Mutating a nanobody against the REDY-like protein HapK

The nanobody in this study covers a surface of HapK, a REDY-like protein from Mycobacteriaceae, where helices meet the face of a β-sheet. Hydrophobic side chains lie among charged ones here, with loops along the edge. All structures and effects on binding described below come from computational prediction, and none has been measured.

Target sequence: MPISAVNTFRLRSGVTAEQFERFSADLDRPTCLAFDVVLGFEVYLVDGADGASEATGDVTGASADVVEIMTVSSWPEWERVRDSSPELKPVVQRFDELVEPGSVATLLTRKTTLPQEI

Starting nanobody sequence: QVQLVESGGGSVQAGGSLRLSCAASGSIRPSLRMAWFRQAPGKGREGVAVIGLDEKYLDAVKGRFTISQDNAKNTLYLQMNSLKPEDTAMYYCAAVQTGIYGTQTLEEGYYNYWGQGTQVTVSS

Predicted starting complex, target first:
Amino acid sequence: MPISAVNTFRLRSGVTAEQFERFSADLDRPTCLAFDVVLGFEVYLVDGADGASEATGDVTGASADVVEIMTVSSWPEWERVRDSSPELKPVVQRFDELVEPGSVATLLTRKTTLPQEI
Amino acid sequence: QVQLVESGGGSVQAGGSLRLSCAASGSIRPSLRMAWFRQAPGKGREGVAVIGLDEKYLDAVKGRFTISQDNAKNTLYLQMNSLKPEDTAMYYCAAVQTGIYGTQTLEEGYYNYWGQGTQVTVSS
Repeated sequence: MPISAVNTFRLRSGVTAEQFERFSADLDRPTCLAFDVVLGFEVYLVDGADGASEATGDVTGASADVVEIMTVSSWPEWERVRDSSPELKPVVQRFDELVEPGSVATLLTRKTTLPQEI
Repeated sequence: QVQLVESGGGSVQAGGSLRLSCAASGSIRPSLRMAWFRQAPGKGREGVAVIGLDEKYLDAVKGRFTISQDNAKNTLYLQMNSLKPEDTAMYYCAAVQTGIYGTQTLEEGYYNYWGQGTQVTVSS
């Protein structure tokens, strides 16, 4: 039932990891986590991309600068909230200022649930 | 895959009005952000309008063009008033399936689905 959205992207030229981390800590995560539908929101800075795919067009070995994992109880409910909640306007605006828009990729995933056999 | 079909283009005299429509079908889940672009002969394609939590417009069309969509979000509209010869272009509907934020932008590279376009011609 819960869905984990795995969001990857590059930062715009001139944007530092610290700038994104400040946005994540002060605005993004607090605002999103305040919605009941959001069960978790973890953010990771990419330190390197050994064996990175060149399919993204990044030939220096890194395909993303940031990985976000936001877990929601219902993806349709998150979509409704995202598209109708004015408190998210500053989040979306700041995200657009920091992130290269052509670089964003999202996978909708579900956690594996098979129990360990006894 | 998403299919986009534009309609409503045509020829009008300067000062006239047209209303463009774009119907989206296919795999529109989880969500679809839609926008209008245009390309005049010999020029690059430029973003005209996008709607999400708010509306963004190309400066040249502010106050004259209005973007809207229905509550089902399957159809996008562009009301074009006070048309000028400079508005003559092929108008394209564009779309992208959005992720966490539903980011809205007029940058062409953001969008991966495109309609065939509908021609708008404004004569003096």

Residues are numbered sequentially along each chain, not by an antibody numbering scheme. At the start, the binder's CDR3 reaches the sheet with Ile100, and its Tyr101 lies between the target's acidic Asp28 and Glu68 and hydrophobic Val91 and Phe95. CDR1 and CDR2 cover the largely helical stretch from the target's Trp75 to Lys89. Each trial mutates the best design so far, called the template, and is compared with it.

Trial 1. Tyr110Trp, in CDR3, gives a far better predicted binder. The tyrosine rests only on the target's Pro101, whereas tryptophan also reaches Phe95, Asp96, Val99 and Val104. Its larger ring probably helps by covering more of this mostly hydrophobic patch. Elsewhere, the binder's Asp54 meets target Lys89 and its Gln104 gains a backbone hydrogen bond with target Asp96, while CDR1 gives up contacts with Trp75, Glu79 and Leu108. This design becomes the template.

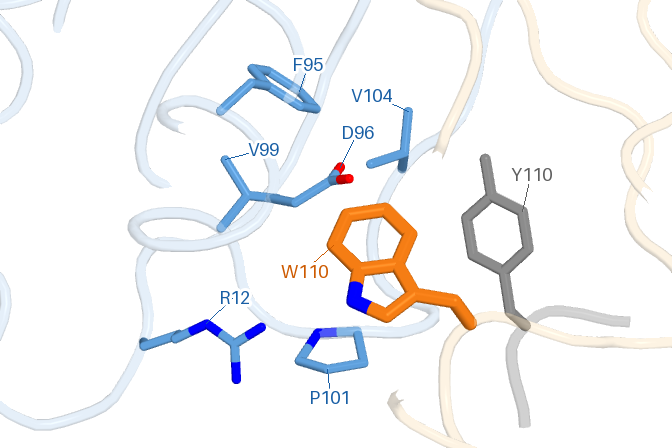
Tyr110Trp beside the target's Phe95, Asp96, Val99, Pro101 and Val104, with the old side chain in gray, the new one in orange and target residues in blue. Throughout, dashed lines are the polar contacts of just the one model drawn; the discussion ignores those that don't recur across predictions.

Trial 2. With Thr98Leu/Tyr101Lys, both in CDR3, the nanobody is a better predicted binder. Leucine lies against the target's Arg82, which threonine only grazes. Lysine turns the tyrosine's hydrogen bonds with target Asp28 and Glu68 into salt bridges and keeps the contacts with Val91 and Phe95, as suits a hydrocarbon chain with a positive tip. The binder's Arg33 loses its salt bridge with target Asp83. Either mutation, or both, could account for the gain, and both join the template.

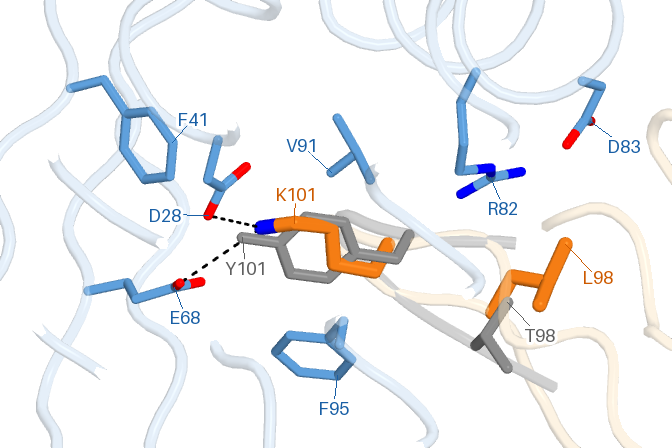
Thr98Leu/Tyr101Lys with the target's Asp28, Glu68, Arg82, Val91 and Phe95.

Trial 3. Gln104Val, in CDR3, makes a far poorer predicted binder. The backbone hydrogen bond from this position to the target's Asp96 disappears, and valine finds no lasting contact. The binder's Leu53 also leaves target Ser85, while its Arg33 regains Asp83 but comes near the like charge of Arg82. Valine has the same backbone groups as glutamine, so the lost bond suggests that the loop sits differently in this template. The mutation is not kept.

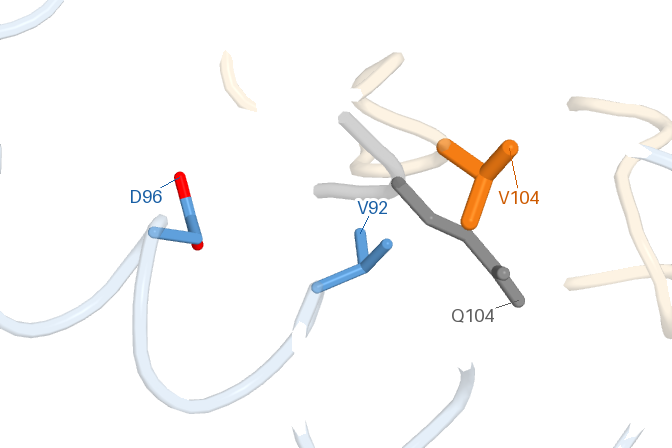
Gln104Val near the target's Val92 and Asp96.

Trial 4. Thr103Ile, also in CDR3, yields an about equally good predicted binder. Threonine hydrogen-bonds to the target's Asp96, while isoleucine, lacking a hydroxyl, only brushes Val92. The binder's Gln104 loses its backbone bond to Asp96 too, and its Glu107 approaches that like charge. A hydrogen bond from binder Trp110 to Asp96, replacing a packing contact, and the restored Arg33 bridge to target Asp83 may compensate. Losing the backbone bond is therefore not always costly. The template stays as it is.

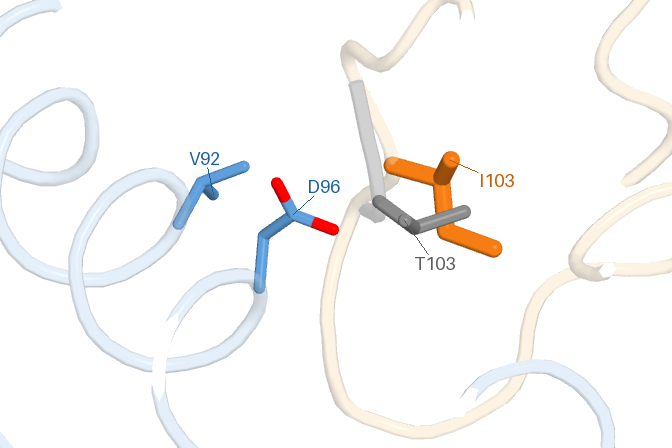
Thr103Ile near the target's Val92 and Asp96.

Trial 5. The CDR3 pair Gln104Val/Asn112Gln is a far poorer predicted binder. Valine makes only glancing contact with the target's Val92 and Asp96, and the backbone hydrogen bond is again missing. Binder position 112 has no persistent contact with either side chain. A new backbone bond between binder Gly109 and target Gly102 does not rescue the design. The result resembles that of Gln104Val alone, and neither mutation is kept.

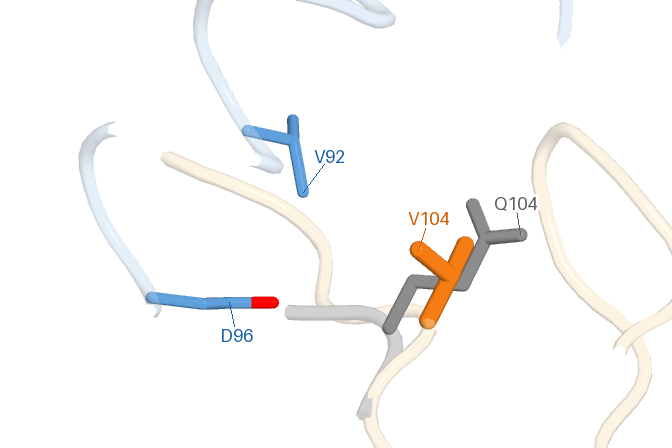
Gln104Val, one mutation of the pair, with the target's Val92 and Asp96.

Trial 6. Combining Lys101Tyr/Gln104Val produces a far poorer predicted binder. The restored tyrosine offers hydrogen bonds in place of salt bridges to the target's Asp28 and Glu68, while valine again lacks the backbone bond to Asp96. Since Gln104Val alone is already very costly in this template, the trial says little about tyrosine versus lysine. The template keeps Lys101 and Gln104.

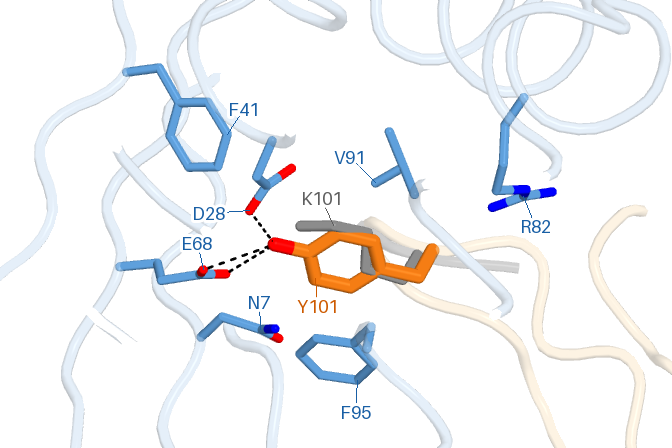
Lys101Tyr with the target's Asp28, Glu68, Val91 and Phe95.

Trial 7. Ile100Glu, in CDR3, is a far poorer predicted binder. Isoleucine nestles against Ala5, Asn7 and Met70 on the target's sheet, and its backbone hydrogen-bonds to Trp78. With glutamate, the nanobody cannot be placed reliably on the target, so there are no new contacts to interpret. A likely cause is the cost of burying a charge in a largely nonpolar site, close to the target's acidic Glu68. Ile100 stays.

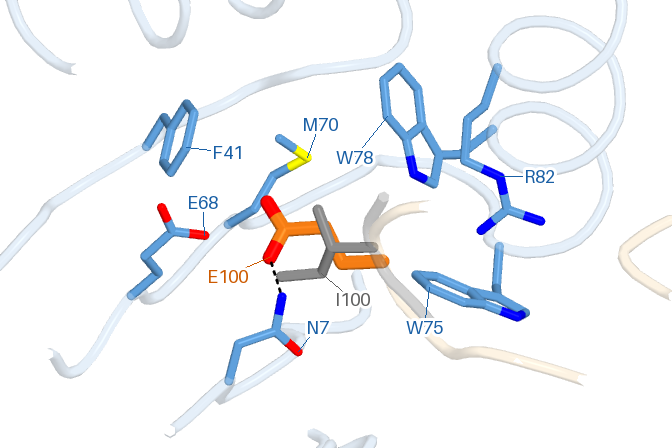
Ile100Glu among the target's Asn7, Glu68, Met70 and Trp78.

Trial 8. Pro30Ala/Leu98Ser, spanning CDR1 and CDR3, makes a poorer predicted binder. In the template, proline rests on the target's Glu79 and leucine on Arg82, and the smaller replacements hardly reach those partners. The binder's Arg33 again pairs with target Asp83 while approaching Arg82. Reduced packing is a plausible cause, though the loss cannot be divided between the two mutations. Both are dropped.

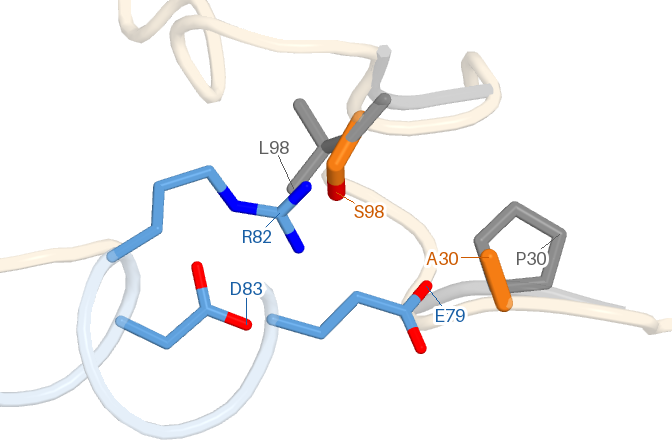
Pro30Ala/Leu98Ser beside the target's Glu79, Arg82 and Asp83.

Trial 9. On its own, Leu98Asn gives a far poorer predicted binder. Asparagine is close to leucine in size but polar, and it keeps no regular contact with the target's Arg82. The binder's Arg33 shifts as in trial 8. This single mutation isolates the value of leucine, which probably comes from lying along the hydrocarbon part of the arginine: a charged target residue can still offer a nonpolar surface. Leu98 is retained.

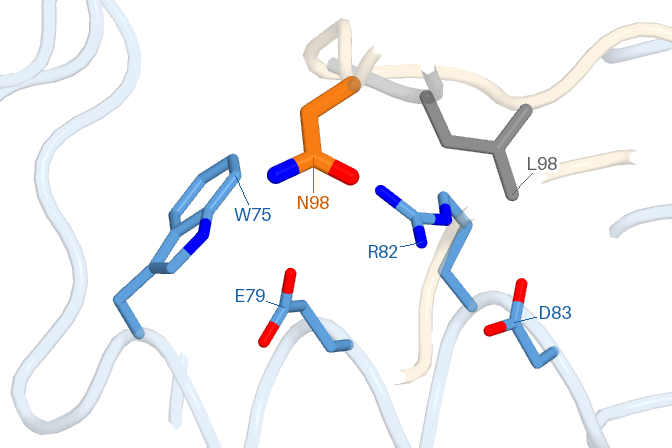
Leu98Asn near the target's Glu79, Arg82 and Asp83.

Trial 10. Leu98Thr/Trp110Tyr, which restores two starting residues, results in a far poorer predicted binder. Threonine forms a hydrogen bond with the target's Arg82 in place of leucine's packing, and tyrosine touches only Pro101 of the patch that tryptophan covers. Polar contacts regained by the binder's Ser31 and Arg33 do not make up the difference. The outcome agrees with trials 1 and 9, although each reversal's share is unknown. The template is unchanged.

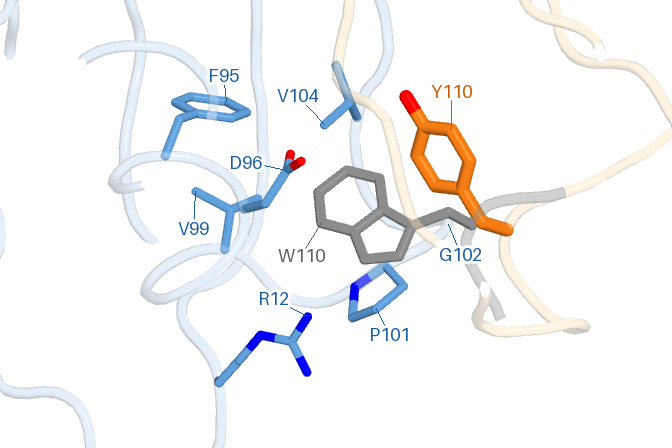
Trp110Tyr with the target's Phe95, Asp96, Val99, Pro101 and Val104.

Trial 11. The nanobody carrying Ile100Thr/Trp110Phe is a far poorer predicted binder. Threonine keeps the backbone bond to the target's Trp78, touches Trp78 and Met70, and hydrogen-bonds to Asn7, but it loses Ala5. Phenylalanine reaches target Asp96 and Pro101 while missing Phe95, Val99 and Val104. Both mutations shrink a nonpolar side chain, and either could be responsible. Neither is adopted.

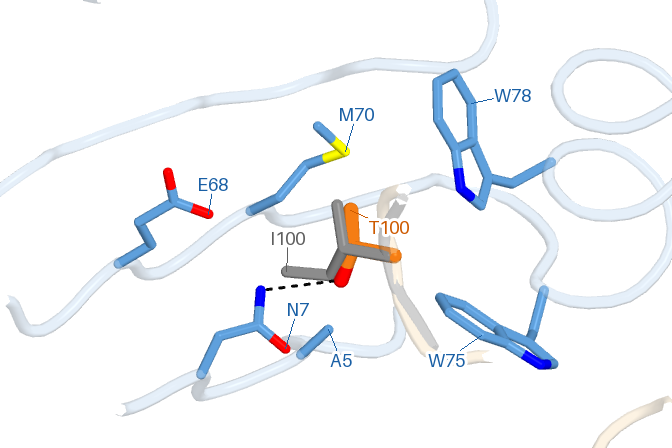
Ile100Thr among the target's Ala5, Asn7, Met70 and Trp78.

Trial 12. Leu53Phe/Thr103Ile, in CDR2 and CDR3, gives a poorer predicted binder. Leucine lies across the target's Asp83, Ser84, Ser85, Leu88 and Lys89. Phenylalanine trades Ser84 for Val92, and the neighboring binder Asp54 loses target Lys89. Isoleucine again gives up the hydrogen bond to target Asp96, and binder Gln104 loses its own. Because Thr103Ile alone makes little difference, the bulkier ring is the likelier cause, at least in this pairing. The template remains.

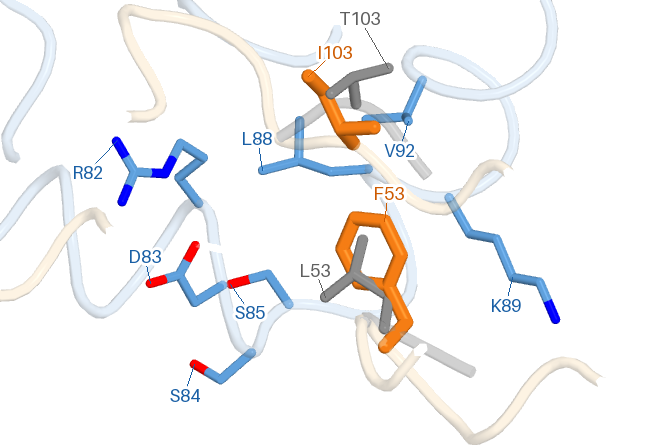
Leu53Phe/Thr103Ile with the target's Asp83, Ser84, Ser85, Leu88, Lys89 and Val92.

Trial 13. Val96Leu/Gln104Val, both in CDR3, makes a better predicted binder. Binder position 96 has no sustained target contact as either valine or leucine. This time the binder's Val104 keeps the backbone hydrogen bond to the target's Asp96, and its Ser31 regains a hydrogen bond to target Glu79. The design differs from that of trial 3 only by Val96Leu, so leucine is what makes Val104 acceptable. Direct contacts do not explain how, but it may support the loop's shape from the base. Whether leucine would help alone is untested, and the pair enters the template together.

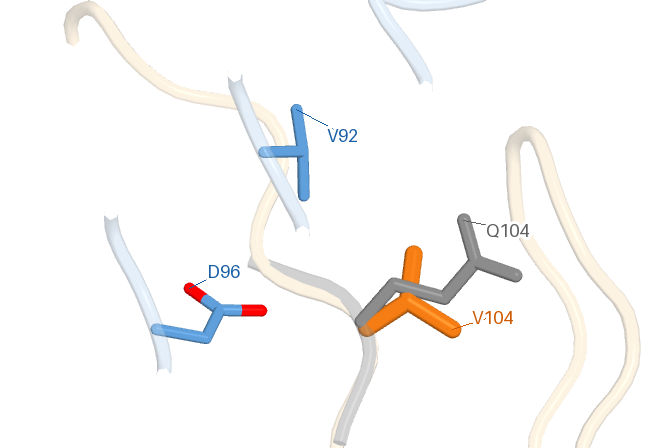
Gln104Val, one mutation of the pair, near the target's Val92 and Asp96.

Trial 14. With Ile100Arg/Thr103Tyr, the design is a far poorer predicted binder. No dependable binding arrangement emerges to replace isoleucine's fit against the target's sheet or threonine's contacts with Asp96. Arginine brings bulk and charge to the site where glutamate also fares badly, which could be enough, but tyrosine may contribute. Both mutations are discarded.

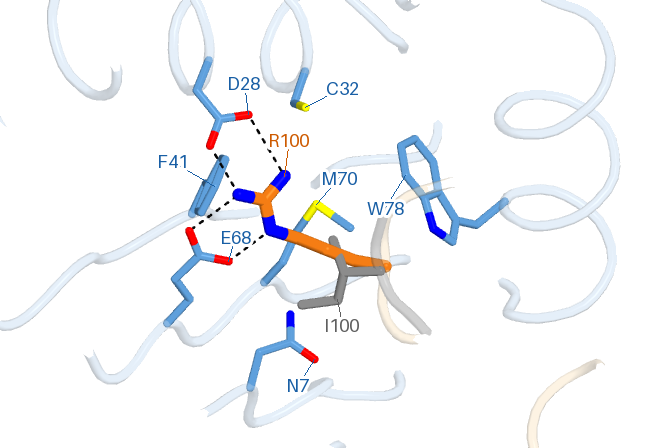
Ile100Arg among the target's Asn7, Asp28, Glu68, Met70 and Trp78.

Trial 15. Ser31Phe/Lys101Arg, in CDR1 and CDR3, is a poorer predicted binder. Phenylalanine exchanges serine's hydrogen bonds to the target's Glu79 and Arg82 for contact with acidic Glu79 and Asp83, unpromising partners for a nonpolar ring. Arginine preserves the salt bridges to target Asp28 and Glu68 and the contact with Phe95, but loses Val91. The binder's Ile100 gains contact with target Trp75. Either mutation could explain the decline, and the template keeps Ser31 and Lys101.

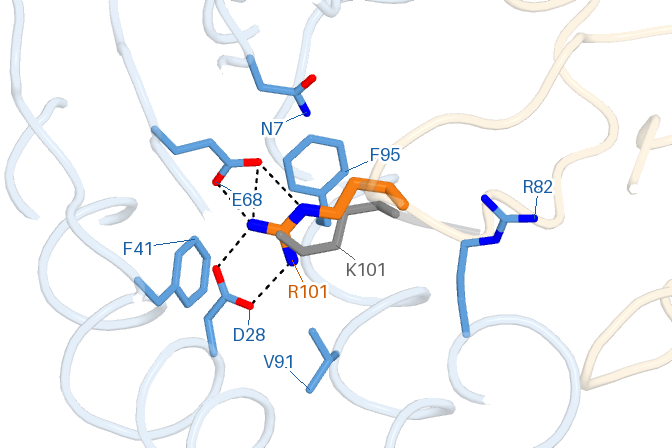
Lys101Arg with the target's Asp28, Glu68, Val91 and Phe95.

Trial 16. Thr103Arg yields a far poorer predicted binder. Arginine replaces threonine's hydrogen bond to the target's Asp96 with a salt bridge, but the adjacent binder Val104 loses its backbone bond to that aspartate. Isoleucine is tolerated here in an earlier template despite losing the same bond, so arginine's length or charge may be a further burden. A new salt bridge does not guarantee a gain, and Thr103 stays.

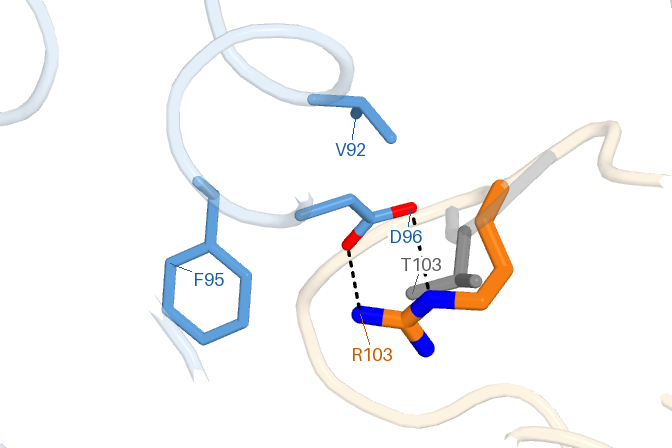
Thr103Arg near the target's Val92, Phe95 and Asp96.

Trial 17. Thr103Lys/Glu107Phe, both in CDR3, produces a far poorer predicted binder. The template's threonine bonds to the target's Asp96 and its glutamate forms a salt bridge with Arg12, whereas the mutant's position on the target is too uncertain to describe. Lysine may share arginine's difficulty at position 103, and phenylalanine cannot form the salt bridge, but the two effects are not separated. Neither mutation is kept.

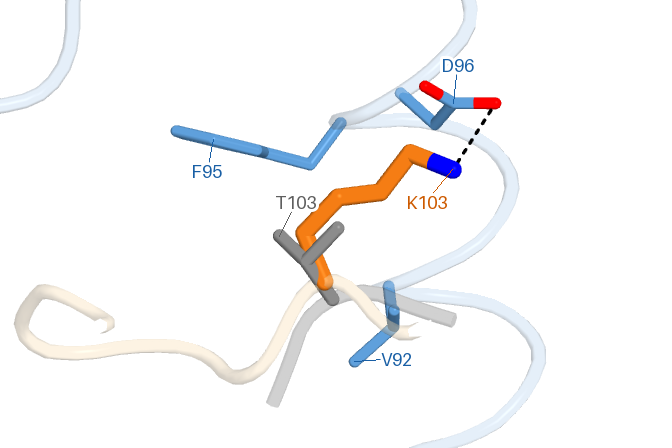
Thr103Lys near the target's Val92, Phe95 and Asp96.

The best design overall is the template from trial 13, carrying Val96Leu/Thr98Leu/Tyr101Lys/Gln104Val/Tyr110Trp. It is a far better predicted binder than the starting nanobody, and its interface is modelled with confidence.

Final nanobody sequence: QVQLVESGGGSVQAGGSLRLSCAASGSIRPSLRMAWFRQAPGKGREGVAVIGLDEKYLDAVKGRFTISQDNAKNTLYLQMNSLKPEDTAMYYCAALQLGIKGTVTLEEGWYNYWGQGTQVTVSS

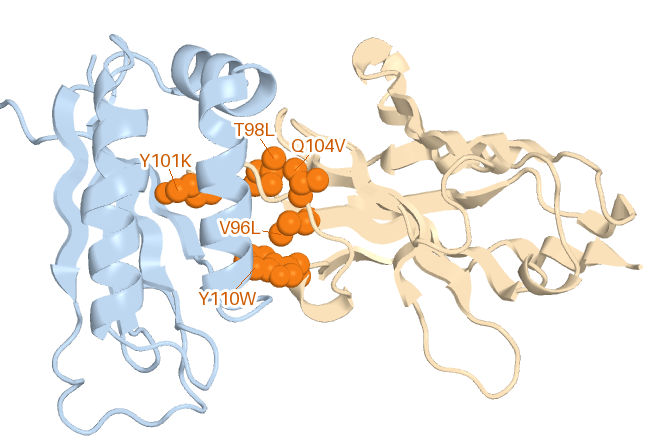
The final complex, with the target in pale blue, the binder in pale orange and the side chains that differ from the start as orange spheres.

Against this target, the predictions favor a CDR3 with well-fitted hydrophobic side chains: Trp110 over the target's Val99, Pro101 and Val104, Ile100 against Ala5, Asn7 and Met70, and Leu98 along Arg82. Lysine at binder position 101 appears to suit the acidic Asp28 and Glu68 beside nonpolar Val91 and Phe95, though it is never tested alone. Near the target's Asp96, a compact residue such as threonine is favored at binder position 103, and valine at 104 is favored only together with Leu96. The best design also retains the binder's small polar Ser31 at target Glu79 and Arg82, Leu53 across Asp83 to Lys89, and acidic Glu107 at Arg12.

The predictions disfavor charge at binder position 100, polar residues at 98, smaller rings at 110 and long basic side chains at 103. They also caution against bulky aromatics at 31 and 53, though that evidence comes only from paired mutations. Overall, they favor close nonpolar packing and a well-seated CDR3 over extra hydrogen bonds or salt bridges gained at the expense of fit.